Designing a nanobody against isopentenyl-diphosphate Delta-isomerase

The target, a gammaproteobacterial isopentenyl-diphosphate Delta-isomerase: MVYEEVILVDDQDKAIGVAEKQAAHEKALLHRAFSVFIFYRTDTSIELLLQQRAKNKYHAGGLWTNTCCGHPRPQETILAAAERRLREEMGLSISLREIGTFQYTAHFDNGLTENEIDHVCIGFATSKEVTINPIEAENYRWIDLQTLAQELEQSSHSFTPWFPLALQVVLQHVHG

The starting binder, a nanobody of 112 residues: EVQLVESGGGLVQAGGSLRLSCVASGITLKNKYLAWYRQPPGNERDWVATIWREATGYADSVKGRFTVSRDNAKNTLYLQMNSLEPEDTATYYCWDFSRQIWGQGTLVTVSS

Computed backbone of the complex, before any changes:
């Protein structure tokens, strides 16, 4: 049996304890999380690396989302956890920078609730080569931001419910 | 031609409320990724709120006080602002992500 723990936080993102991941979601406990956005930039374009979640993920399987998401382990920093998961899920070793946070609460049909302070991290790839872990992701793609905007309008149910919230942190960073 | 037009700004005392409107013409707002930004005097634009379908997001400085909403029948985006503080003084803009277009802005002044 594999236990996975999450860091419990107060509304100021101060660590106040740990809980087993499943129990935290059953009890809607506020916990720390991260979202990674990897970009590929040329002189004329900027593209975001999207992940399609593996169908067997405990929620939102098969939906498109930012490059990767996860939870820091107890005693793990956000950047260490984000870089670790980026390697594990997408086969990428890229230095990341934290740019902001958002709080996310959602109730799912399977009786679980996400209640997170989500730390948004960005990084820049030097090539578009990606090696996904098929246990975690079933597909990936690079998408330019204009096309992404069109897909969010036209195919909105194909994206995870947290993706637009995480994206707004990225967009405020660029515009702000 | 595509336009976003903000209205509803004005002078209000601290603790008061205002509702801002952004009326679109030339596009429909249904299913659009839309946001409110504000520009305090002499400063850069700051993100305020985003709406996409039923999902909404807010800057920490306005959580619990501001509510973004959309009326598809009126093709209008709203920002309900409650418990206003002098720090909320700014020109408020609506923004459409897909077309990268901004409105002209509406000034909100909160006096102490």
């Amino acid at each position: 049996m594999v236990y996975e723990e999450v860091i419990l936080v107060d509304d100021q993102d101060k660590a106040i304890g740990v809980a087993e991941k499943q129990a935290a979601h059953e009890k809607a406990l506020l916990h720390r999380a991260f979202s990674v956005f990897i970009f590929y930039r040329t002189d004329t374009s900027i593209e975001l690396l999207l992940q399609q979640r593996a169908k067997n993920k405990y929620h939102a399987g098969g939906l498109w989302t930012n490059t990767c998401c996860g939870h820091p382990r107890p005693q793990e920093t956000i950047l260490a956890a984000a870089e670790r998961r980026l390697r594990e899920e997408m086969g990428l070793s890229i230095s990341l920078r934290e740019i902001g946070t958002f709080q996310y609460t959602a109730h799912f049909d399977n009786g679980l609730t996400e209640n997170e302070i989500d730390h948004v991290c960005i990084g820049f790839a030097t090539s578009k080569e990606v090696t996904i872990n098929p246990i975690e992701a079933e597909n990936y793609r690079w998408i330019d931001l204009q096309t992404l905007a069109q897909e969010l309008e036209q195919s909105s149910h194909s994206f995870t419910p947290w993706f637009p919230l995480a994206l707004q942190v990225v967009l405020q960073h660029v515009h702000g | 031609e595509v336009q976003l037009v903000e209205s509803g700004g004005g002078l209000v005392q601290a603790g008061g409320s205002l509702r801002l409107s952004c009326v679109a013409s030339g596009i429909t707002l249904k299913n659009k990724y839309l946001a409110w930004y504000r520009q305090p005097p002499g400063n850069e634009r700051d993100w305020v709120a985003t709406i996409w379908r039923e999902a909404t997001g807010y800057a920490d400085s306005v959580k619990g006080r501001f509510t973004v909403s959309r009326d598809n029948a009126k093709n209008t985006l709203y920002l309900q602002m409650n418990s206003l503080e002098p720090e909320d003084t700014a020109t408020y803009y609506c923004w459409d992500f897909s077309r990268q277009i901004w409105g002209q802005g509406t000034l909100v002044t909160v006096s102490s």

The site combines target strand residues Thr101 to Phe108 with a mostly helical stretch from Ala149 to Gln172. Numbering runs sequentially along each chain, without an antibody scheme. Every structure and outcome here is computed, not observed in an experiment.

Each step changes the template, meaning the best design so far. The starting binder has no reliably modelled placement, so its contacts are unknown.

Q: True or false: changing glycine 57 to leucine in CDR2 and phenylalanine 97 to isoleucine in CDR3 boosts predicted affinity.

A: False; predicted affinity goes down, and the template stays. Neither design docks convincingly, so contacts offer no explanation.

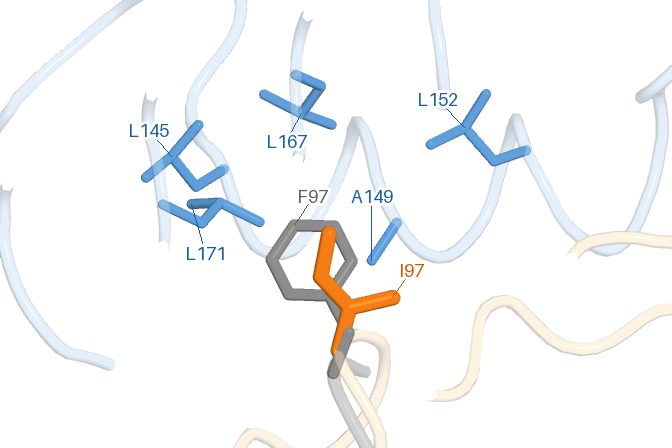
Phenylalanine 97 to isoleucine, with the old side chain gray, the new one orange, and target residues including Leu152, Leu167 and Leu171 blue. In every panel, a dashed line is a polar contact in that particular model; the text goes by what most predictions agree on, which may be fewer bonds.

Q: Following tyrosine 33 to arginine in CDR1 and arginine 53 to glutamate in CDR2, how does the binder compare with the template?

A: It is predicted to bind worse. One replacement adds a charge and the other reverses one, but the placement remains uncertain and the cause unknown.

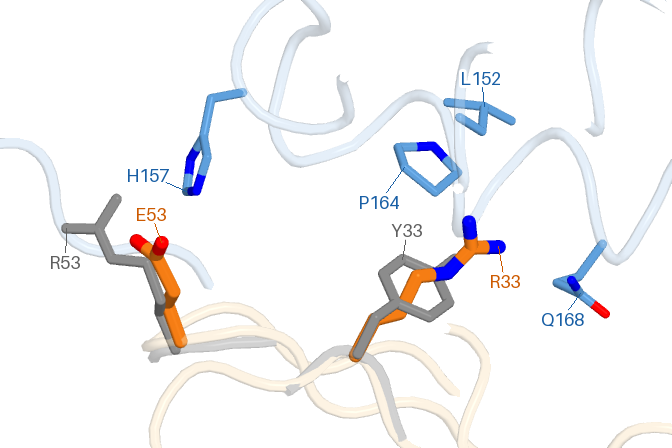
Tyrosine 33 to arginine and arginine 53 to glutamate, superimposed with target Leu152, His157, Pro164 and Gln168.

Q: Is the binder expected to be worse after arginine 53 to lysine and threonine 56 to tyrosine, both in CDR2?

A: Yes, predicted binding weakens. Lysine keeps the charge and tyrosine adds bulk, but there is no dependable interface to interpret.

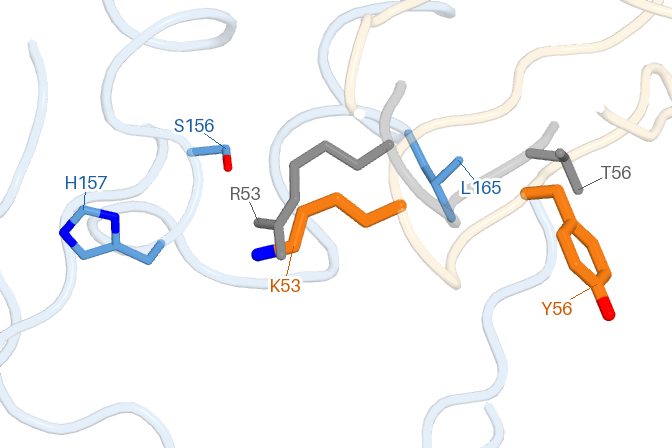
Arginine 53 to lysine and threonine 56 to tyrosine, with target Ser156, His157 and Leu165.

Q: True or false: asparagine 31 to glycine in CDR1, with glycine 57 to lysine, raises predicted affinity.

A: False; it falls in the model. The binding position is still unresolved, and the starting binder remains the template.

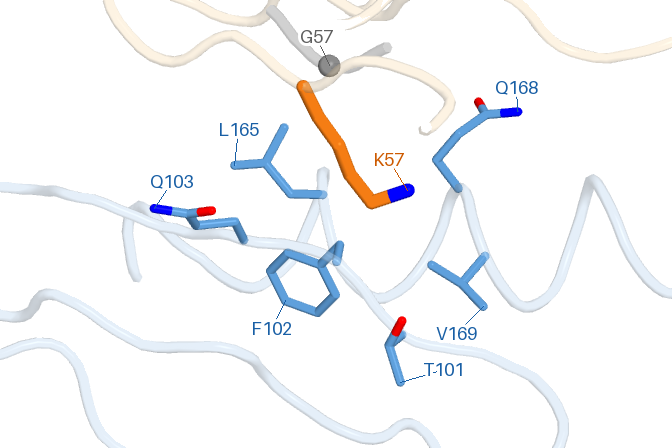
Glycine 57 to lysine, with target Phe102, Gln103 and Leu165.

Q: How does the binder compare after tryptophan 52 to phenylalanine and threonine 56 to alanine, both in CDR2?

A: It is predicted to bind better and becomes the template. A credible complex appears: Phe52 rests against target Ser156, Pro161 and Pro164, while Ala56 forms a main-chain hydrogen bond with target Thr105. Smaller side chains may let CDR2 settle against the strand, though neither replacement can take the credit alone.

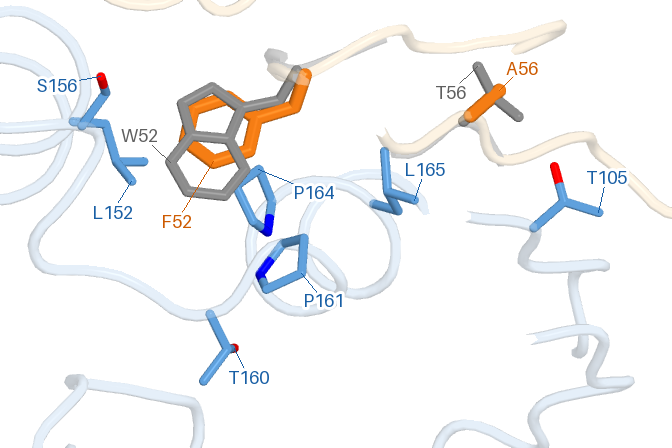
Tryptophan 52 to phenylalanine and threonine 56 to alanine, superimposed with target Thr105, Ser156, Pro161 and Pro164.

Q: Gly57 grazes target Phe102, Gln103 and Leu165, and CDR3's Arg99 forms a salt bridge with target Glu153. Is the binder expected to be worse after glycine 57 to serine and arginine 99 to tyrosine?

A: Yes, it is modelled as weaker, and its placement becomes uncertain. Tyrosine cannot supply the salt bridge, and serine may crowd the strand.

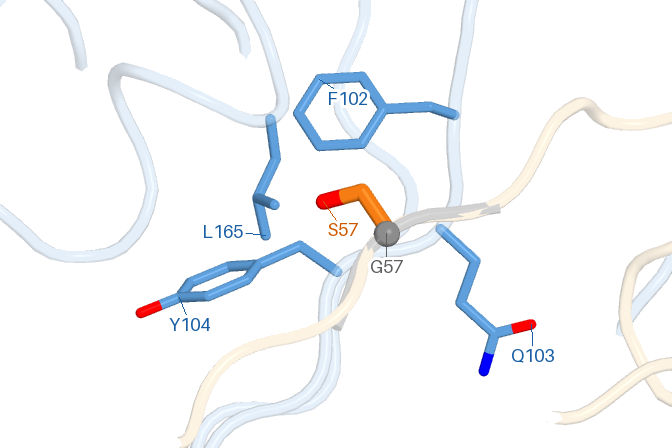
Glycine 57 to serine, superimposed with target Phe102, Gln103, Tyr104 and Leu165.

Q: Arg53 hydrogen-bonds to the backbone of target Ser156, His157 and Phe159, and CDR2's Ala55 sits against target Tyr104 and Pro161. True or false: arginine 53 to tyrosine with alanine 55 to leucine improves predicted affinity.

A: False; predicted affinity drops, and no reliable complex remains. Tyrosine probably cannot reproduce arginine's spread of hydrogen bonds, and leucine may be too large.

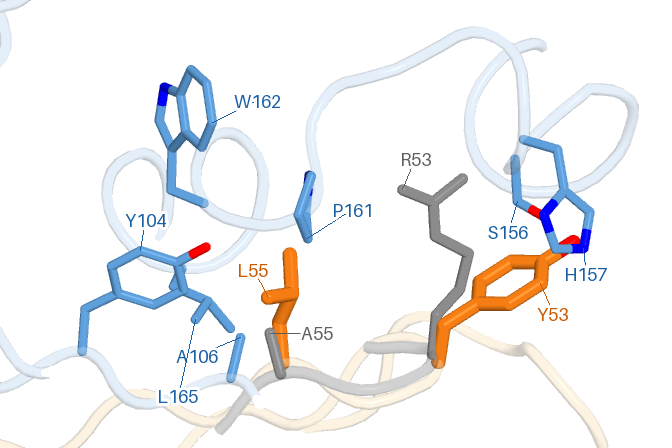
Arginine 53 to tyrosine and alanine 55 to leucine, superimposed with target Tyr104, Ser156, His157 and Pro161.

Q: Tyr33 contacts target Leu152, Pro164, Leu167 and Gln168, hydrogen-bonding to Gln168 and the Pro164 backbone. Ala56 pairs with target Thr105. How does the binder fare after tyrosine 33 to asparagine and alanine 56 to tyrosine?

A: It is predicted to bind worse, with no settled placement. Asparagine may suit this largely nonpolar patch poorly, or tyrosine may disturb the strand pairing.

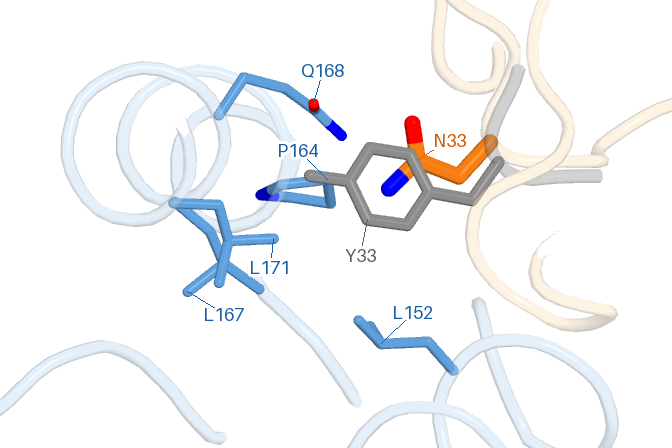
Tyrosine 33 to asparagine, with target Leu152, Pro164, Leu167 and Gln168.

Q: Arg53 bonds to the target backbone, and Phe97 nestles among target Ala149, Leu152, Leu167 and Leu171. Is the binder expected to be worse after arginine 53 to tryptophan and phenylalanine 97 to glutamine?

A: Yes, predicted binding is far worse, and the docking is unreliable. Losing arginine's hydrogen bonds and putting an amide among leucines could both contribute.

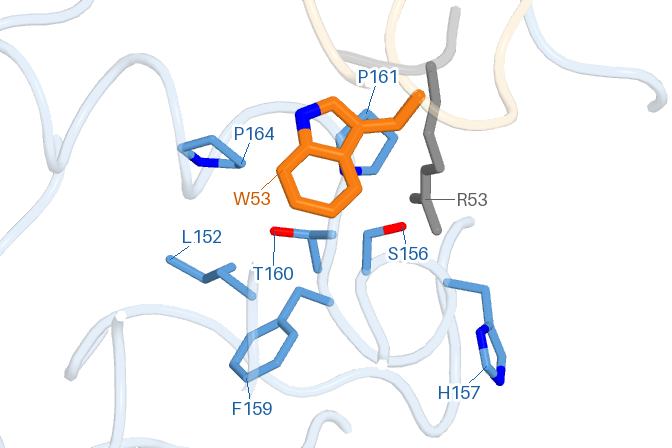
Arginine 53 to tryptophan, with target Ser156, His157 and Phe159.

Q: Asn31 brushes target Ser156 and His157, and Phe52 lies against target Ser156, Pro161 and Pro164. True or false: asparagine 31 to serine with phenylalanine 52 to histidine boosts predicted affinity.

A: False; predicted affinity falls sharply, leaving no trustworthy complex. Histidine's polar ring may be a poor partner for the prolines, although serine could share the blame.

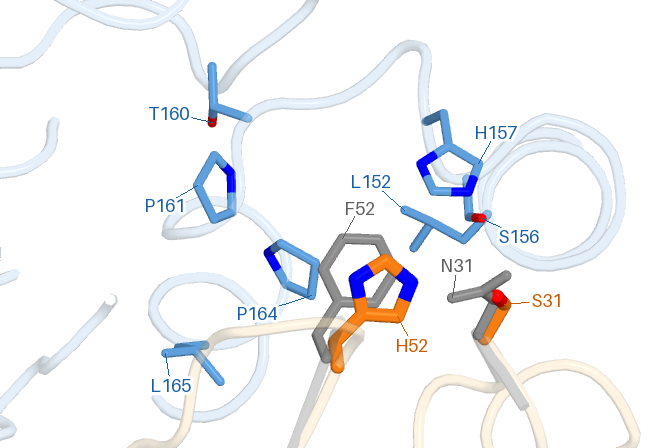
Phenylalanine 52 to histidine and asparagine 31 to serine, with target Ser156, His157, Pro161 and Pro164.

Q: Tyr33 packs and hydrogen-bonds around target Pro164 and Gln168, and CDR3's Ser98 hydrogen-bonds to target Glu153. Following tyrosine 33 to proline and serine 98 to proline, how does the binder compare?

A: It is predicted to bind far better and becomes the template. Pro33 touches only target Pro164, and Pro98 lies against target Leu152 and Glu153. Binder Asn31, Glu54 and Arg99 gain contacts with target Ser156, His107 and Glu153, respectively, while Arg53 stops leaning on target His157. The prolines may stiffen their loops in a fitting shape, outweighing the lost hydrogen bonds.

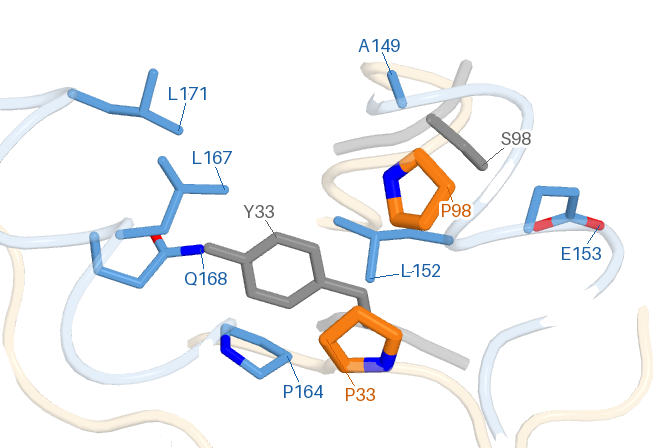
Tyrosine 33 to proline and serine 98 to proline, with target Leu152, Glu153, Pro164 and Gln168.

Q: CDR1's Lys32 forms a salt bridge with target Glu153, and CDR2's Thr50 presses on target Leu165 and Gln168. Is the binder expected to be worse after lysine 32 to arginine and threonine 50 to alanine?

A: No, it binds better in the model and becomes the template. Arg32 keeps the bridge and adds packing against Glu153, while Ala50 only skims threonine's partners. Framework Arg45 gains a backbone hydrogen bond to target Gln172, and binder Asp96 no longer sits near the like-charged Glu153. The recent Asn31 and Glu54 contacts disappear. Better charge pairing, extra room at position 50, or both may explain the gain.

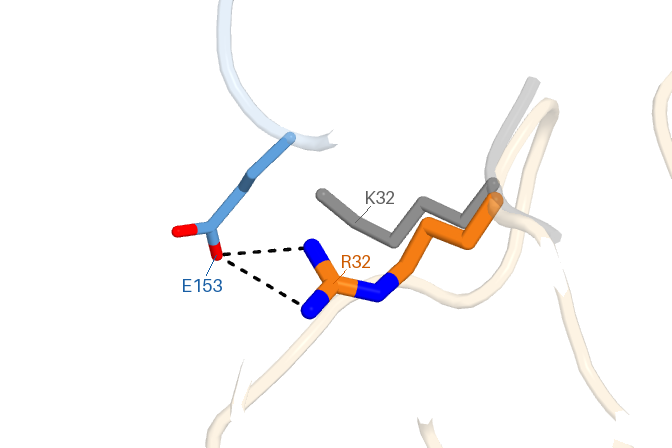
Lysine 32 to arginine, with target Glu153.

Q: Phe52 meets target Ser156, Pro161 and Pro164, and CDR2's Glu54 also touches Pro161. True or false: phenylalanine 52 to valine with glutamate 54 to arginine raises predicted affinity.

A: False; it goes down in the model. Val52 keeps both prolines but trades target Ser156 for Leu165, and Arg54 reaches target His107. Binder Asn31 and Arg53 gain hydrogen bonds to target Ser156, yet Arg45 loses target Gln172 and Ala55 loses target Tyr104. The smaller valine may shift how the binder sits.

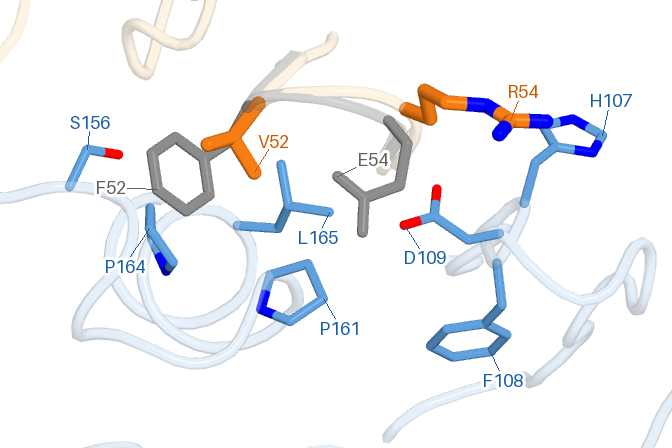
Phenylalanine 52 to valine and glutamate 54 to arginine, with target His107, Ser156, Pro161, Pro164 and Leu165.

Q: Arg53 bonds to the backbone of target Ser156 and Phe159, and Gly57 lightly touches target Phe102 to Tyr104 and Leu165. How does the binder compare after arginine 53 to isoleucine and glycine 57 to methionine?

A: It is predicted to bind far worse and has no convincing placement. Isoleucine's side chain cannot hydrogen-bond, and methionine may not fit beside the strand.

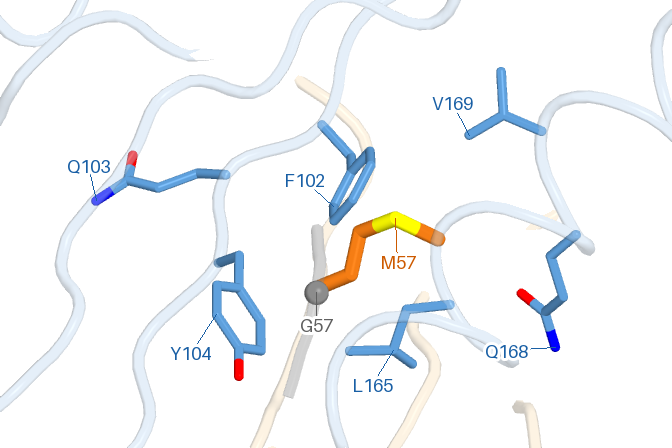
Glycine 57 to methionine, with target Phe102, Gln103, Tyr104 and Leu165.

Q: Asn31 just reaches target Ser156, and Phe97 sits among target Leu152, Leu167 and Leu171. Is the binder expected to be worse after asparagine 31 to aspartate and phenylalanine 97 to serine?

A: Yes, far worse by prediction. Asp31 makes a backbone hydrogen bond to target Ser156 and Ser97 bonds to target Gln168, while Arg53 loses its bond to the Ser156 backbone. The new polar contacts probably cannot compensate for uncovering the leucines.

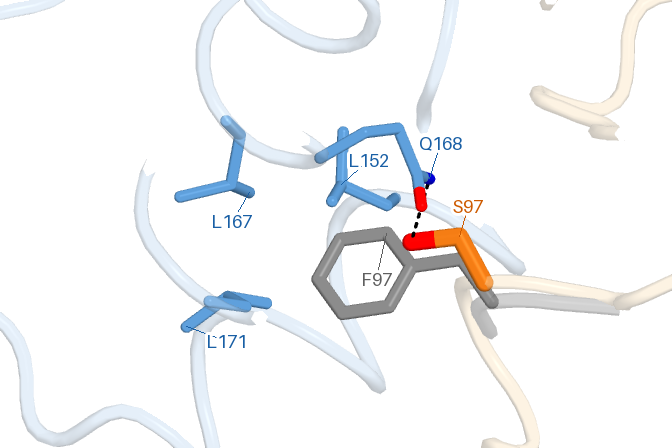
Phenylalanine 97 to serine, with target Leu152, Leu167, Gln168 and Leu171.

Q: Phe52 covers target Ser156, Pro161 and Pro164, and Tyr58, at the end of CDR2, pairs backbones with target Gln103. True or false: phenylalanine 52 to valine with tyrosine 58 to leucine boosts predicted affinity.

A: False; predicted affinity declines. Leu58 preserves the pairing, but Val52 now contacts only target Pro161 and Leu165. Asn31 and Arg53 again gain bonds to target Ser156, while Arg45 loses target Gln172 and Arg32 loses its packing on target Glu153. The repeated pattern points toward valine, though it never appears alone.

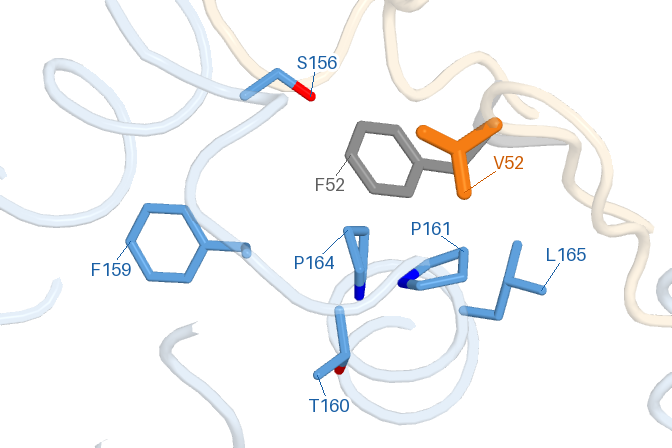
Phenylalanine 52 to valine, with target Ser156, Pro161, Pro164 and Leu165.

Q: Arg32 forms a salt bridge with target Glu153, and Ala50 skims target Leu165 and Gln168. Following arginine 32 to tyrosine and alanine 50 to histidine, how does the binder compare?

A: It is predicted to bind far worse, with its position unresolved. Tyrosine removes the positive charge, and histidine may crowd the helix.

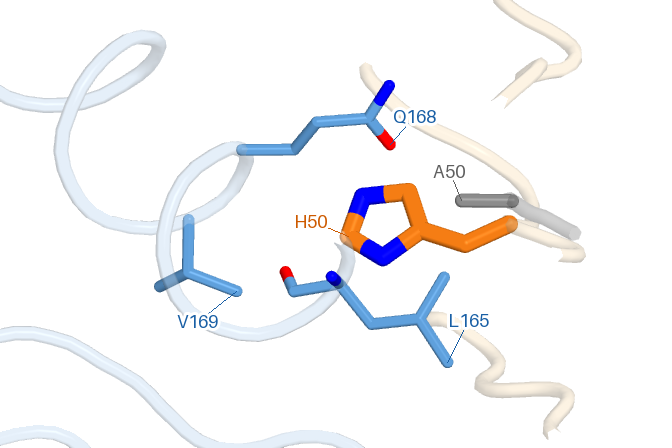
Alanine 50 to histidine, with target Leu165, Gln168 and Val169.

The best design carries Arg32, Pro33, Ala50, Phe52, Ala56 and Pro98. It has a confidently modelled interface and is predicted to bind far better than the starting binder.

Its sequence: EVQLVESGGGLVQAGGSLRLSCVASGITLKNRPLAWYRQPPGNERDWVAAIFREAAGYADSVKGRFTVSRDNAKNTLYLQMNSLEPEDTATYYCWDFPRQIWGQGTLVTVSS

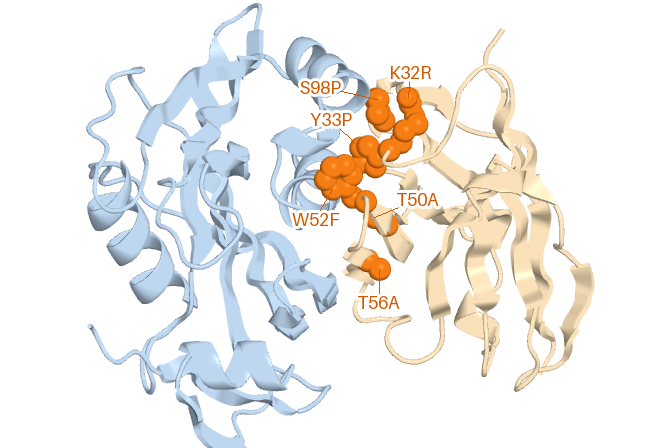
The whole complex, with the target pale blue, the binder pale orange, and side chains that differ from the start as orange spheres.

Because every replacement comes paired with another, the lessons about single positions are inferences. The predictions favor phenylalanine at binder position 97 against target Leu152, Leu167 and Leu171, and at 52 against target Pro161 and Pro164. They favor arginines at 32 and 99 for target Glu153, another at 53 for the target backbone at Ser156 and Phe159, and prolines at 33 and 98.

Small residues at binder positions 50, 55, 56 and 57 appear to leave room for Ala56 and Tyr58 to pair with the target strand at Thr105 and Gln103. The framework contributes too: Trp47 lies against target Phe102, Gln168 and Val169, while Asp60 and Lys63 hydrogen-bond to target Thr101 and Asp11.

The predictions disfavor bulk at those small positions, smaller or more polar substitutes for the phenylalanines, and loss of those arginines. Extra hydrogen bonds do not appear to repay lost nonpolar packing.